# Designing a minibinder against a ComGF family competence protein

The target is a ComGF family competence protein from *Sharpea porci*.

Target sequence: MKIPKVQLDSDVSVGVKQLSDYLMTGVVESHNVELVYKDRENQEFRVFLNDHRLVKTPGYETLIMNIDEISFFEENDFLFIRIKRGHREFEYLIGDLYEKNSREIEEEHEEEIP

Starting minibinder: QNSKKEYIKEAKKLVQKVKKIKRKLKKSSKGKKKLKKEYRKARWELFMFLQNNLPDMLEIQKKFIKAIAQ

Backbone model:
Amino acid sequence: MKIPKVQLDSDVSVGVKQLSDYLMTGVVESHNVELVYKDRENQEFRVFLNDHRLVKTPGYETLIMNIDEISFFEENDFLFIRIKRGHREFEYLIGDLYEKNSREIEEEHEEEIP
Amino acid sequence: QNSKKEYIKEAKKLVQKVKKIKRKLKKSSKGKKKLKKEYRKARWELFMFLQNNLPDMLEIQKKFIKAIAQ
């Protein structure tokens, strides 16, 4: 039986899309070492690399396997994930933080008046 | 292929929309709240478009986002 050629690293794209879907219905709280977000029910979730797997907890859902490194970063208030697998490196868009970042600036500017 | 070319063409159009509103925000002396709302909507349209397409397009998304700063 001849199996169609599987696109290399398509599982990375699928896992990233799933992560992005979770973030679309939630609120990103932070993205330093781990990505932390809350869903519509205000439940907190953490996304991080553990034992070469990108996982989401609570529930310990594995989003992507066989990952060597990850990092999160912002560009123009958009959130990206950088993923390294062997010699390949990927950067994917996963969120828009414009509203969150704008609110934080306004709060910092106005907050201290009793 | 044609669908990839159309994806890129639409993404560029959405980026230009975001950039146009961003320039208006920089020049605005009044009505900034309305322009910020328009900016937020244009950014969301771009984000949703980039996210609602085939997974094989995810790798080029950063280029479109960087173009906003240009």
């Amino acid at each position: 039986m001849k199996i169609p050629k599987v696109q290399l690293d398509s599982d990375v794209s699928v896992g990233v899309k799933q992560l992005s879907d979770y973030l679309m219905t939630g609120v990103v709280e932070s993205h330093n070492v781990e990505l932390v977000y809350k869903d519509r029910e205000n439940q907190e979730f953490r996304v991080f690399l553990n034992d070469h797997r990108l996982v989401k907890t609570p529930g310990y859902e594995t989003l992507i396997m066989n990952i060597d490194e990850i990092s999160f970063f912002e560009e123009n208030d958009f959130l990206f994930i950088r993923i390294k697998r062997g010699h390949r490196e990927f950067e994917y868009l996963i969120g828009d933080l414009y509203e969150k970042n704008s609110r934080e600036i306004e709060e910092e500017h106005e907050e201290e008046i009793p | 292929q044609n669908s990839k070319k159309e994806y890129i063409k639409e993404a560029k159009k959405l980026v230009q929309k975001v950039k146009k509103i961003k320039r208006k925000l920089k020049k605005s002396s009044k009505g900034k709240k309305k322009l910020k709302k328009e900016y937020r909507k244009a950014r969301w349209e771009l984000f949703m478009f980039l996210q609602n397409n085939l997974p094989d397009m995810l790798e080029i998304q950063k280029k479109f986002i960087k173009a906003i700063a240009q």

All structures and binding outcomes described here are computed predictions, not experimental measurements.

## 1. Trp44Met

Trp44Met, in the binder's second helix, was favored by the calculation over the starting design. The tryptophan had rested against target Met24, whereas the methionine gave up that contact and only grazed target Asp96. The contacts do not explain the gain, though shedding a bulky ring may have let the helix sit more comfortably. This mutant became the running best.

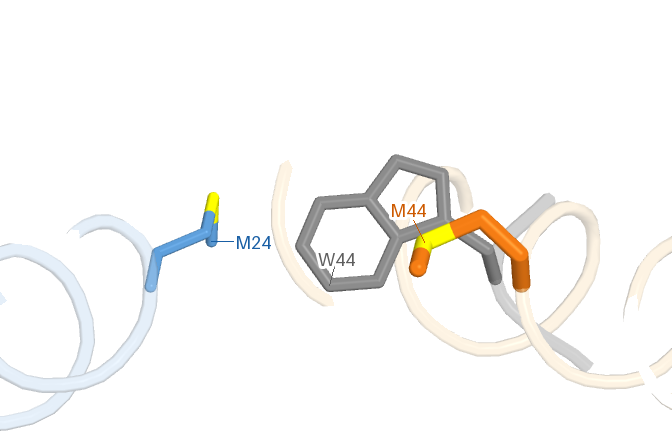
Trp44Met beside target Met24, with the old side chain in gray, the new one in orange and the target in blue. These views use one predicted model apiece and draw its polar contacts as dashes; a bond that most other predictions lack is treated as absent in the text.

## 2. Arg40Ile

Arg40Ile, a turn earlier in the same helix, was predicted to be neutral. Both side chains lay against target Tyr98 and Glu99, but isoleucine could not keep the arginine's salt bridge to Glu99. Small gains elsewhere, such as binder Lys36 reaching target Tyr98, came with binder Met48 leaving target Met24. The salt bridge appeared dispensable, and the running best was unchanged.

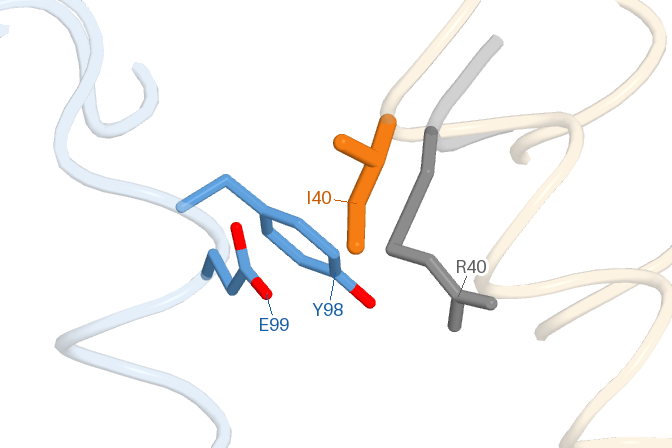
Arg40Ile with target Tyr98 and Glu99.

## 3. Pro55Asn

Pro55Asn, in the loop between the binder's second and third helices, was disfavored by the calculation. Proline had only brushed target Ser13, and asparagine made similarly faint contact with Ser13, Lys17 and Tyr92. Little was lost at the interface, so the cost may have come from removing proline's restraint on the backbone. The mutation was dropped.

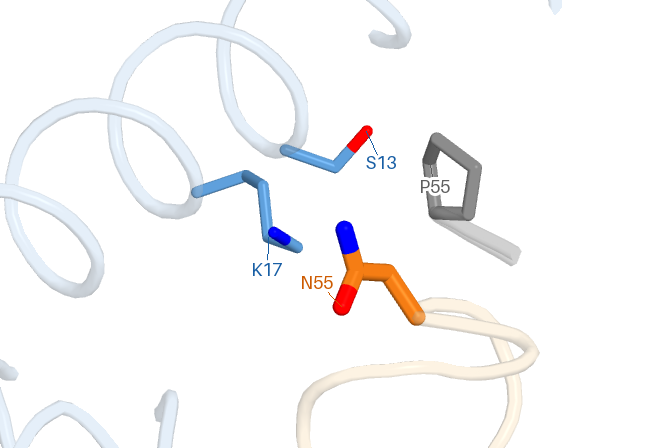
Pro55Asn near target Ser13 and Lys17.

## 4. Gln51Val

Gln51Val, near the end of the second helix, made the binder more likely to bind, by the model. Glutamine had hydrogen-bonded to target Ser20 and the backbone of Leu93. Valine instead nestled among target Lys17, Met24 and Leu93, while binder Leu58 gained contact with target Phe80 and Glu91, and binder Ile65 with Leu93.

A compact hydrophobic group probably suited this largely nonpolar patch well enough to outweigh the lost hydrogen bonds, including one from binder Arg43 to the backbone of target Asp77. The running best now carried Trp44Met/Gln51Val.

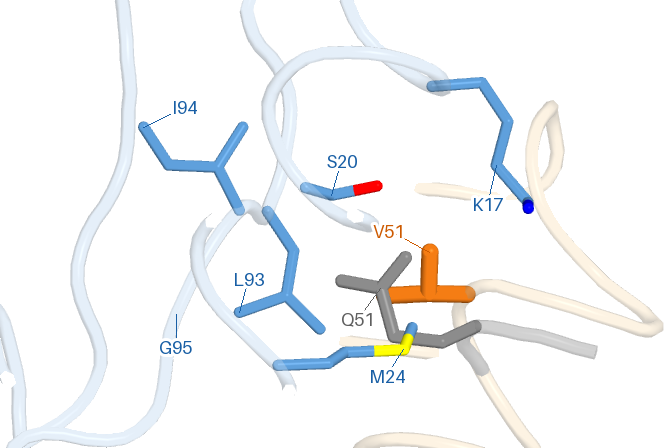
Gln51Val among target Lys17, Ser20, Met24 and Leu93 to Gly95.

## 5. Gln61Trp

Gln61Trp, in the third helix, was predicted to be strongly deleterious. The tryptophan kept the glutamine's contact with target Leu93 and added Tyr92, but its neighbors shifted. Binder Leu58 and Lys62 came off target Phe80, and binder Ile65 exchanged Leu93 for Phe80. Despite some new contacts toward the helix's end, the large ring seems to have upset how it lay on the target's strands. Gln61 was retained.

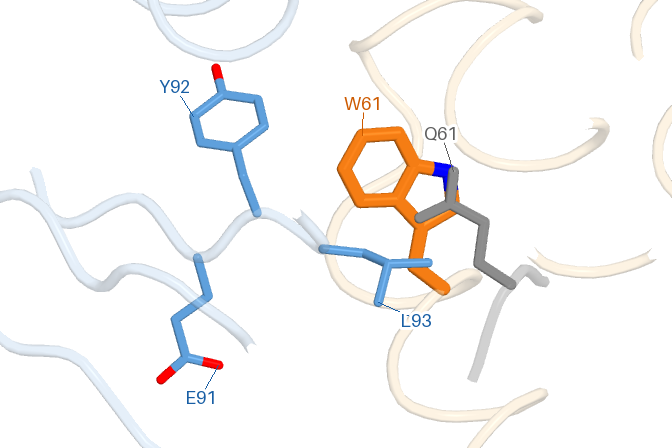
Gln61Trp against target Glu91, Tyr92 and Leu93.

## 6. Phe47Tyr

Phe47Tyr, in the second helix, was heavily disfavored by the calculation. Tyrosine kept the phenylalanine's contacts with target Met24, Phe78 and the stretch from Leu93 to Asp96, and even added a hydrogen bond to the backbone of Ile94. The contacts alone therefore do not account for the result. Plausibly the hydroxyl crowded an enclosed site, or cost more to strip of water than the bond repaid. Phe47 stayed.

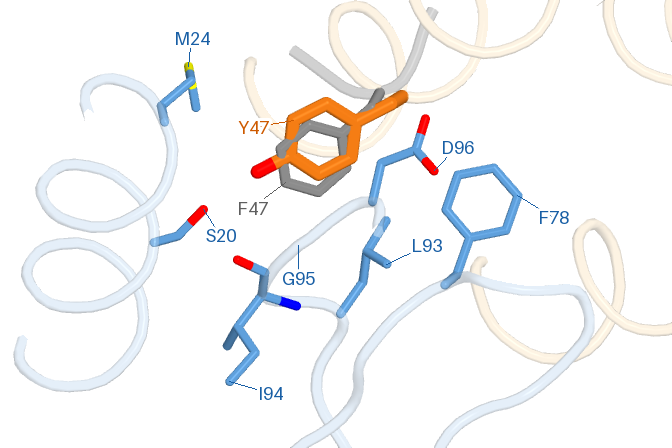
Phe47Tyr surrounded by target Ser20, Met24, Phe78 and Leu93 to Asp96.

## 7. Arg40Ile/Leu58Ile

The double mutant Arg40Ile/Leu58Ile was predicted to be beneficial. Ile40 covered target Tyr98 and Glu99 as the arginine had. In the third helix, Ile58 kept the leucine's contacts with target Phe80 and Glu91 and also reached Tyr92. Elsewhere, binder Lys36 gained a hydrogen bond to target Ser102, and binder Arg43 and Ile65 settled against target Asp96 and Asn76, respectively.

Arg40Ile had been neutral in an earlier background, which hints that the differently branched Ile58 fitted the strands better. Leu58Ile was never tried alone, however, so the credit belongs to the pair. Both mutations entered the running best.

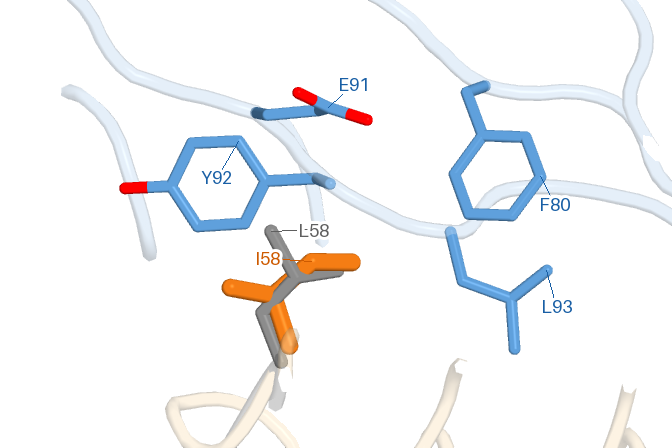
Leu58Ile with target Phe80, Glu91, Tyr92 and Leu93.

## 8. Pro55Asn

On the new running best, Pro55Asn left the binder much less likely to bind, by the model. The proline had skimmed target Tyr92, and the asparagine found no stable partner. On either side of the loop, binder Val51 lost target Lys17 and binder Gln61 lost target Leu93, while the salt bridge to target Glu75 passed from binder Lys62 to Lys66. These shifts fitted the idea that proline helps position the flanking helices, and it was kept.

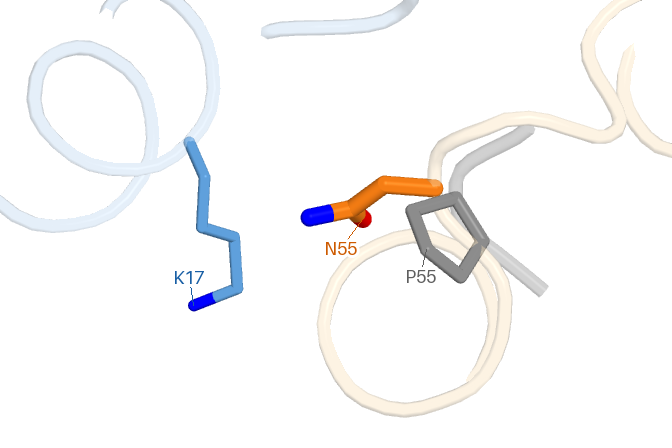
Pro55Asn with target Lys17.

## 9. Met44His/Val51Asp

Met44His/Val51Asp was disfavored by the calculation. His44, like the methionine, made only glancing contact with target Asp96. Asp51 stayed against target Met24, formed a salt bridge with Lys17 and hydrogen-bonded to Ser20, but it lost Leu93 and sat close to the like-charged Asp21. Repulsion and poorer hydrophobic packing are plausible causes, although a contribution from the histidine cannot be excluded. Neither mutation was carried forward.

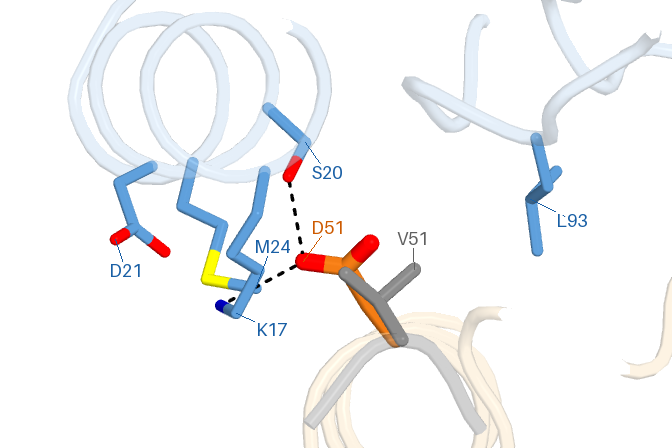
Val51Asp among target Lys17, Ser20, Asp21, Met24 and Leu93.

## 10. Gln61Val

Gln61Val made no appreciable difference to predicted binding. Valine touched target Leu93 just as glutamine had. Binder Ile65 gained a backbone hydrogen bond to target Asn76, while binder Lys62 came near the like-charged target Arg82. Taken with the tryptophan result, this suggested that position 61 needed modest size more than an amide group. The running best stood.

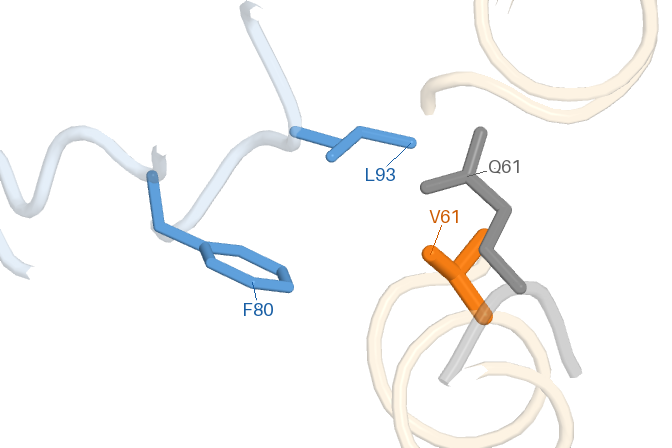
Gln61Val beside target Phe80 and Leu93.

## 11. Met44Ala

The calculation was indifferent to Met44Ala. Alanine, like methionine, hardly engaged target Asp96. Since most of the side chain could go without penalty, the earlier predicted gain probably came from removing tryptophan rather than from anything methionine supplied. Met44 remained in the running best.

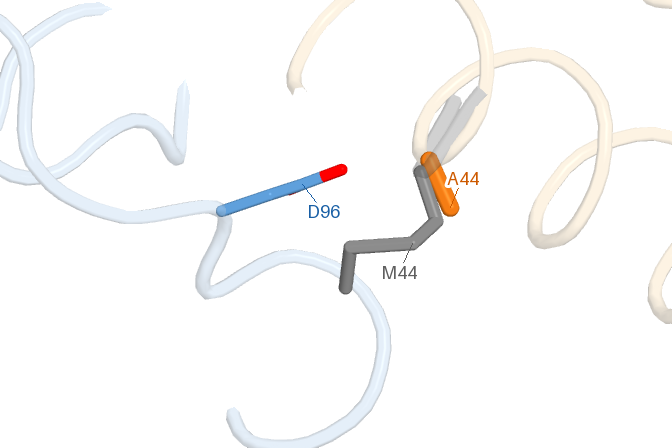
Met44Ala near target Asp96.

## 12. Ile40His/Met44Tyr

With Ile40His/Met44Tyr, the binder was less likely to bind, by the model. His40 preserved the contacts with target Tyr98 and Glu99, and Tyr44 traded a faint touch on target Asp96 for a hydrogen bond to the backbone of Met24. Meanwhile, binder Lys36 lost its hydrogen bond to target Ser102, and binder Arg43 no longer lay closely against Asp96. A ring at position 44 may again have been awkward, but the two mutations could not be separated. Both were discarded.

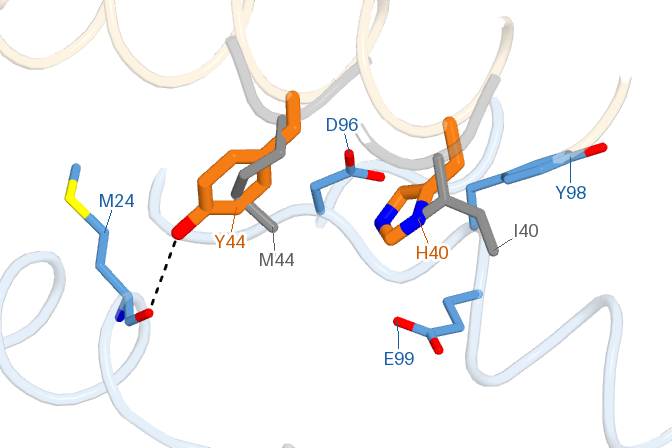
Ile40His/Met44Tyr with target Met24, Asp96, Tyr98 and Glu99.

## 13. Lys36Arg/Phe47Met

Lys36Arg/Phe47Met, both in the second helix, was predicted to be neutral. Arg36 kept the lysine's hydrogen bond to target Ser102 and salt bridge to Glu106, leaving Tyr98 but adding a hydrogen bond to the backbone of Glu99. Met47 held on to target Met24, Leu93 and Gly95, picked up Phe78, and let go of Ile94 and Asp96. Each substitution preserved the site's basic chemistry, positive at 36 and hydrophobic at 47, which may explain the even result. The pair was not adopted.

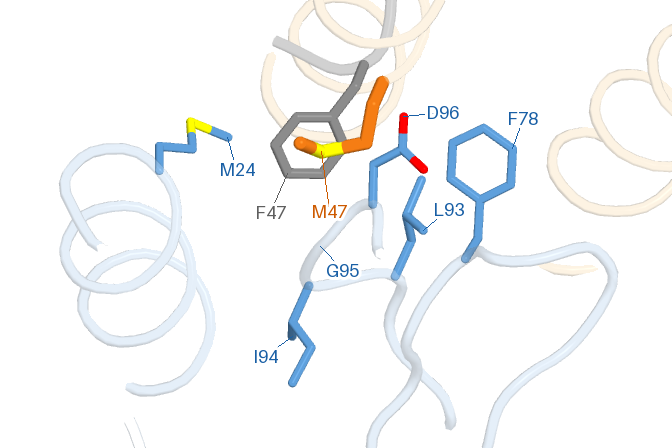
Phe47Met among target Met24, Phe78 and Leu93 to Asp96.

## 14. Val51Thr

Val51Thr was predicted to be severely deleterious. Threonine is nearly the same shape as valine, yet it retained only target Leu93, losing Lys17 and Met24. Binder Gln61 also left Leu93, and binder Lys62 lost its salt bridge to target Glu75 and approached Arg82. The hydroxyl presumably brought polarity into this patch without the compensating hydrogen bonds that glutamine or aspartate had made. Valine stayed.

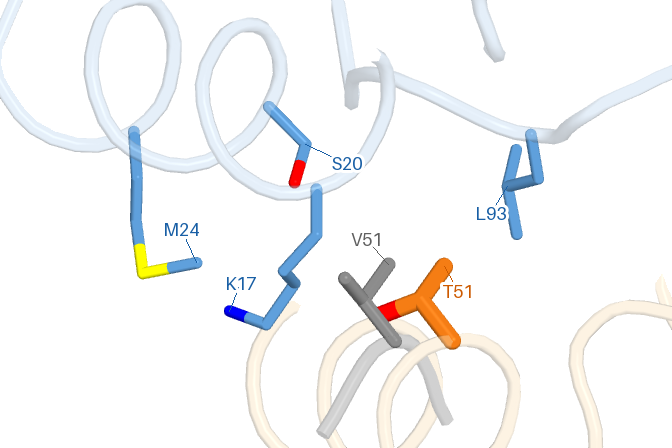
Val51Thr with target Lys17, Ser20, Met24 and Leu93.

## 15. Gly31Asn/Asn52Asp

Gly31Asn/Asn52Asp was neither favored nor disfavored by the calculation. Binder position 31, in a loop, made no lasting contact with the target as either residue. At position 52 in the second helix, a hydrogen bond to target Lys17 became a salt bridge, but the new carboxylate also lay near target Asp21. Attraction and repulsion may have roughly canceled, and the running best was left as it was.

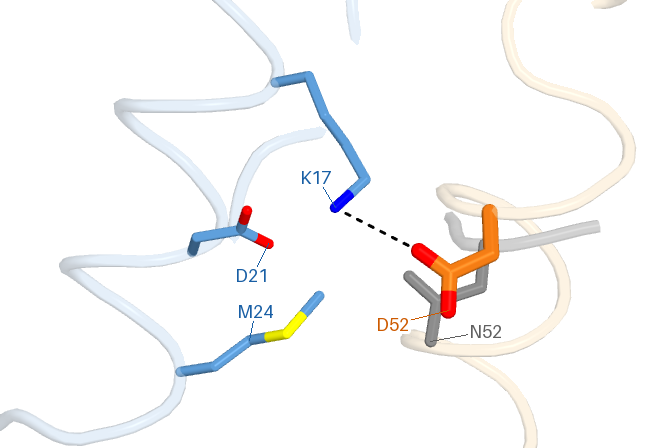
Asn52Asp near target Lys17, Asp21 and Met24.

## 16. Phe47Met

Phe47Met on its own was also predicted to be neutral. As before, methionine lay against target Met24, Phe78, Leu93 and Gly95, without the phenylalanine's contacts to Ile94 and Asp96. A flexible hydrophobic chain could apparently stand in for the ring, which suggested that tyrosine's problem had been its hydroxyl. Phe47 was retained.

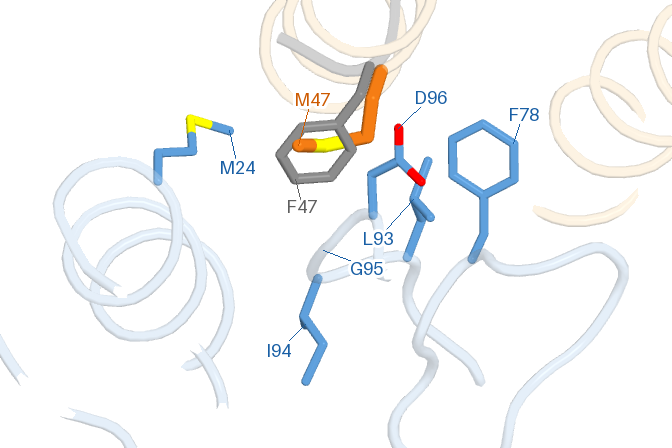
Phe47Met with target Met24, Phe78 and Leu93 to Asp96.

## The final design

The best design overall was the seventh mutant, carrying Arg40Ile/Trp44Met/Gln51Val/Leu58Ile. It was far more likely to bind than the starting design, by the model, and its interface was predicted with confidence.

Final sequence: QNSKKEYIKEAKKLVQKVKKIKRKLKKSSKGKKKLKKEYIKARMELFMFLVNNLPDMIEIQKKFIKAIAQ

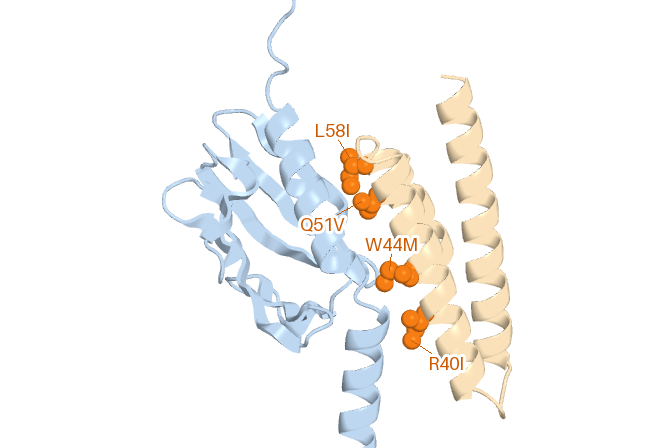
The final complex, with the target in pale blue, the binder in pale orange and the side chains that differ from the start as orange spheres.

## What this target wants from a binder

The predictions favored a hydrophobic center over target Met24 and Leu93, supplied by phenylalanine or methionine at binder position 47 and valine at 51, with Met48 and Leu50 alongside. The third helix extended this surface, placing binder Ile58 against target Phe80, Glu91 and Tyr92, and Ile65 and Ile68 against Phe78. A modest side chain, glutamine or valine, sufficed at 61.

Around that center, the favored design met the target's acidic residues with positive charges: binder Lys36 (or arginine) with Glu106, Arg43 with Asp96, and Lys62 with Glu75 and Glu91. The last two binder positions were never varied, so their importance was inferred from contacts alone. Binder Tyr39 and Ile40 covered target Tyr98, and position 40 needed no charge. Methionine or alanine served at 44, and proline was preferred at 55 despite scarcely meeting the target.

The predictions argued against a hydroxyl at 47 or 51, tryptophan at 44 or 61, and asparagine in place of the loop proline. Mutants with an acidic residue near target Lys17 showed no advantage, perhaps because Asp21 lay so close. Overall, the calculation favored snug nonpolar packing at the center over extra hydrogen bonds there.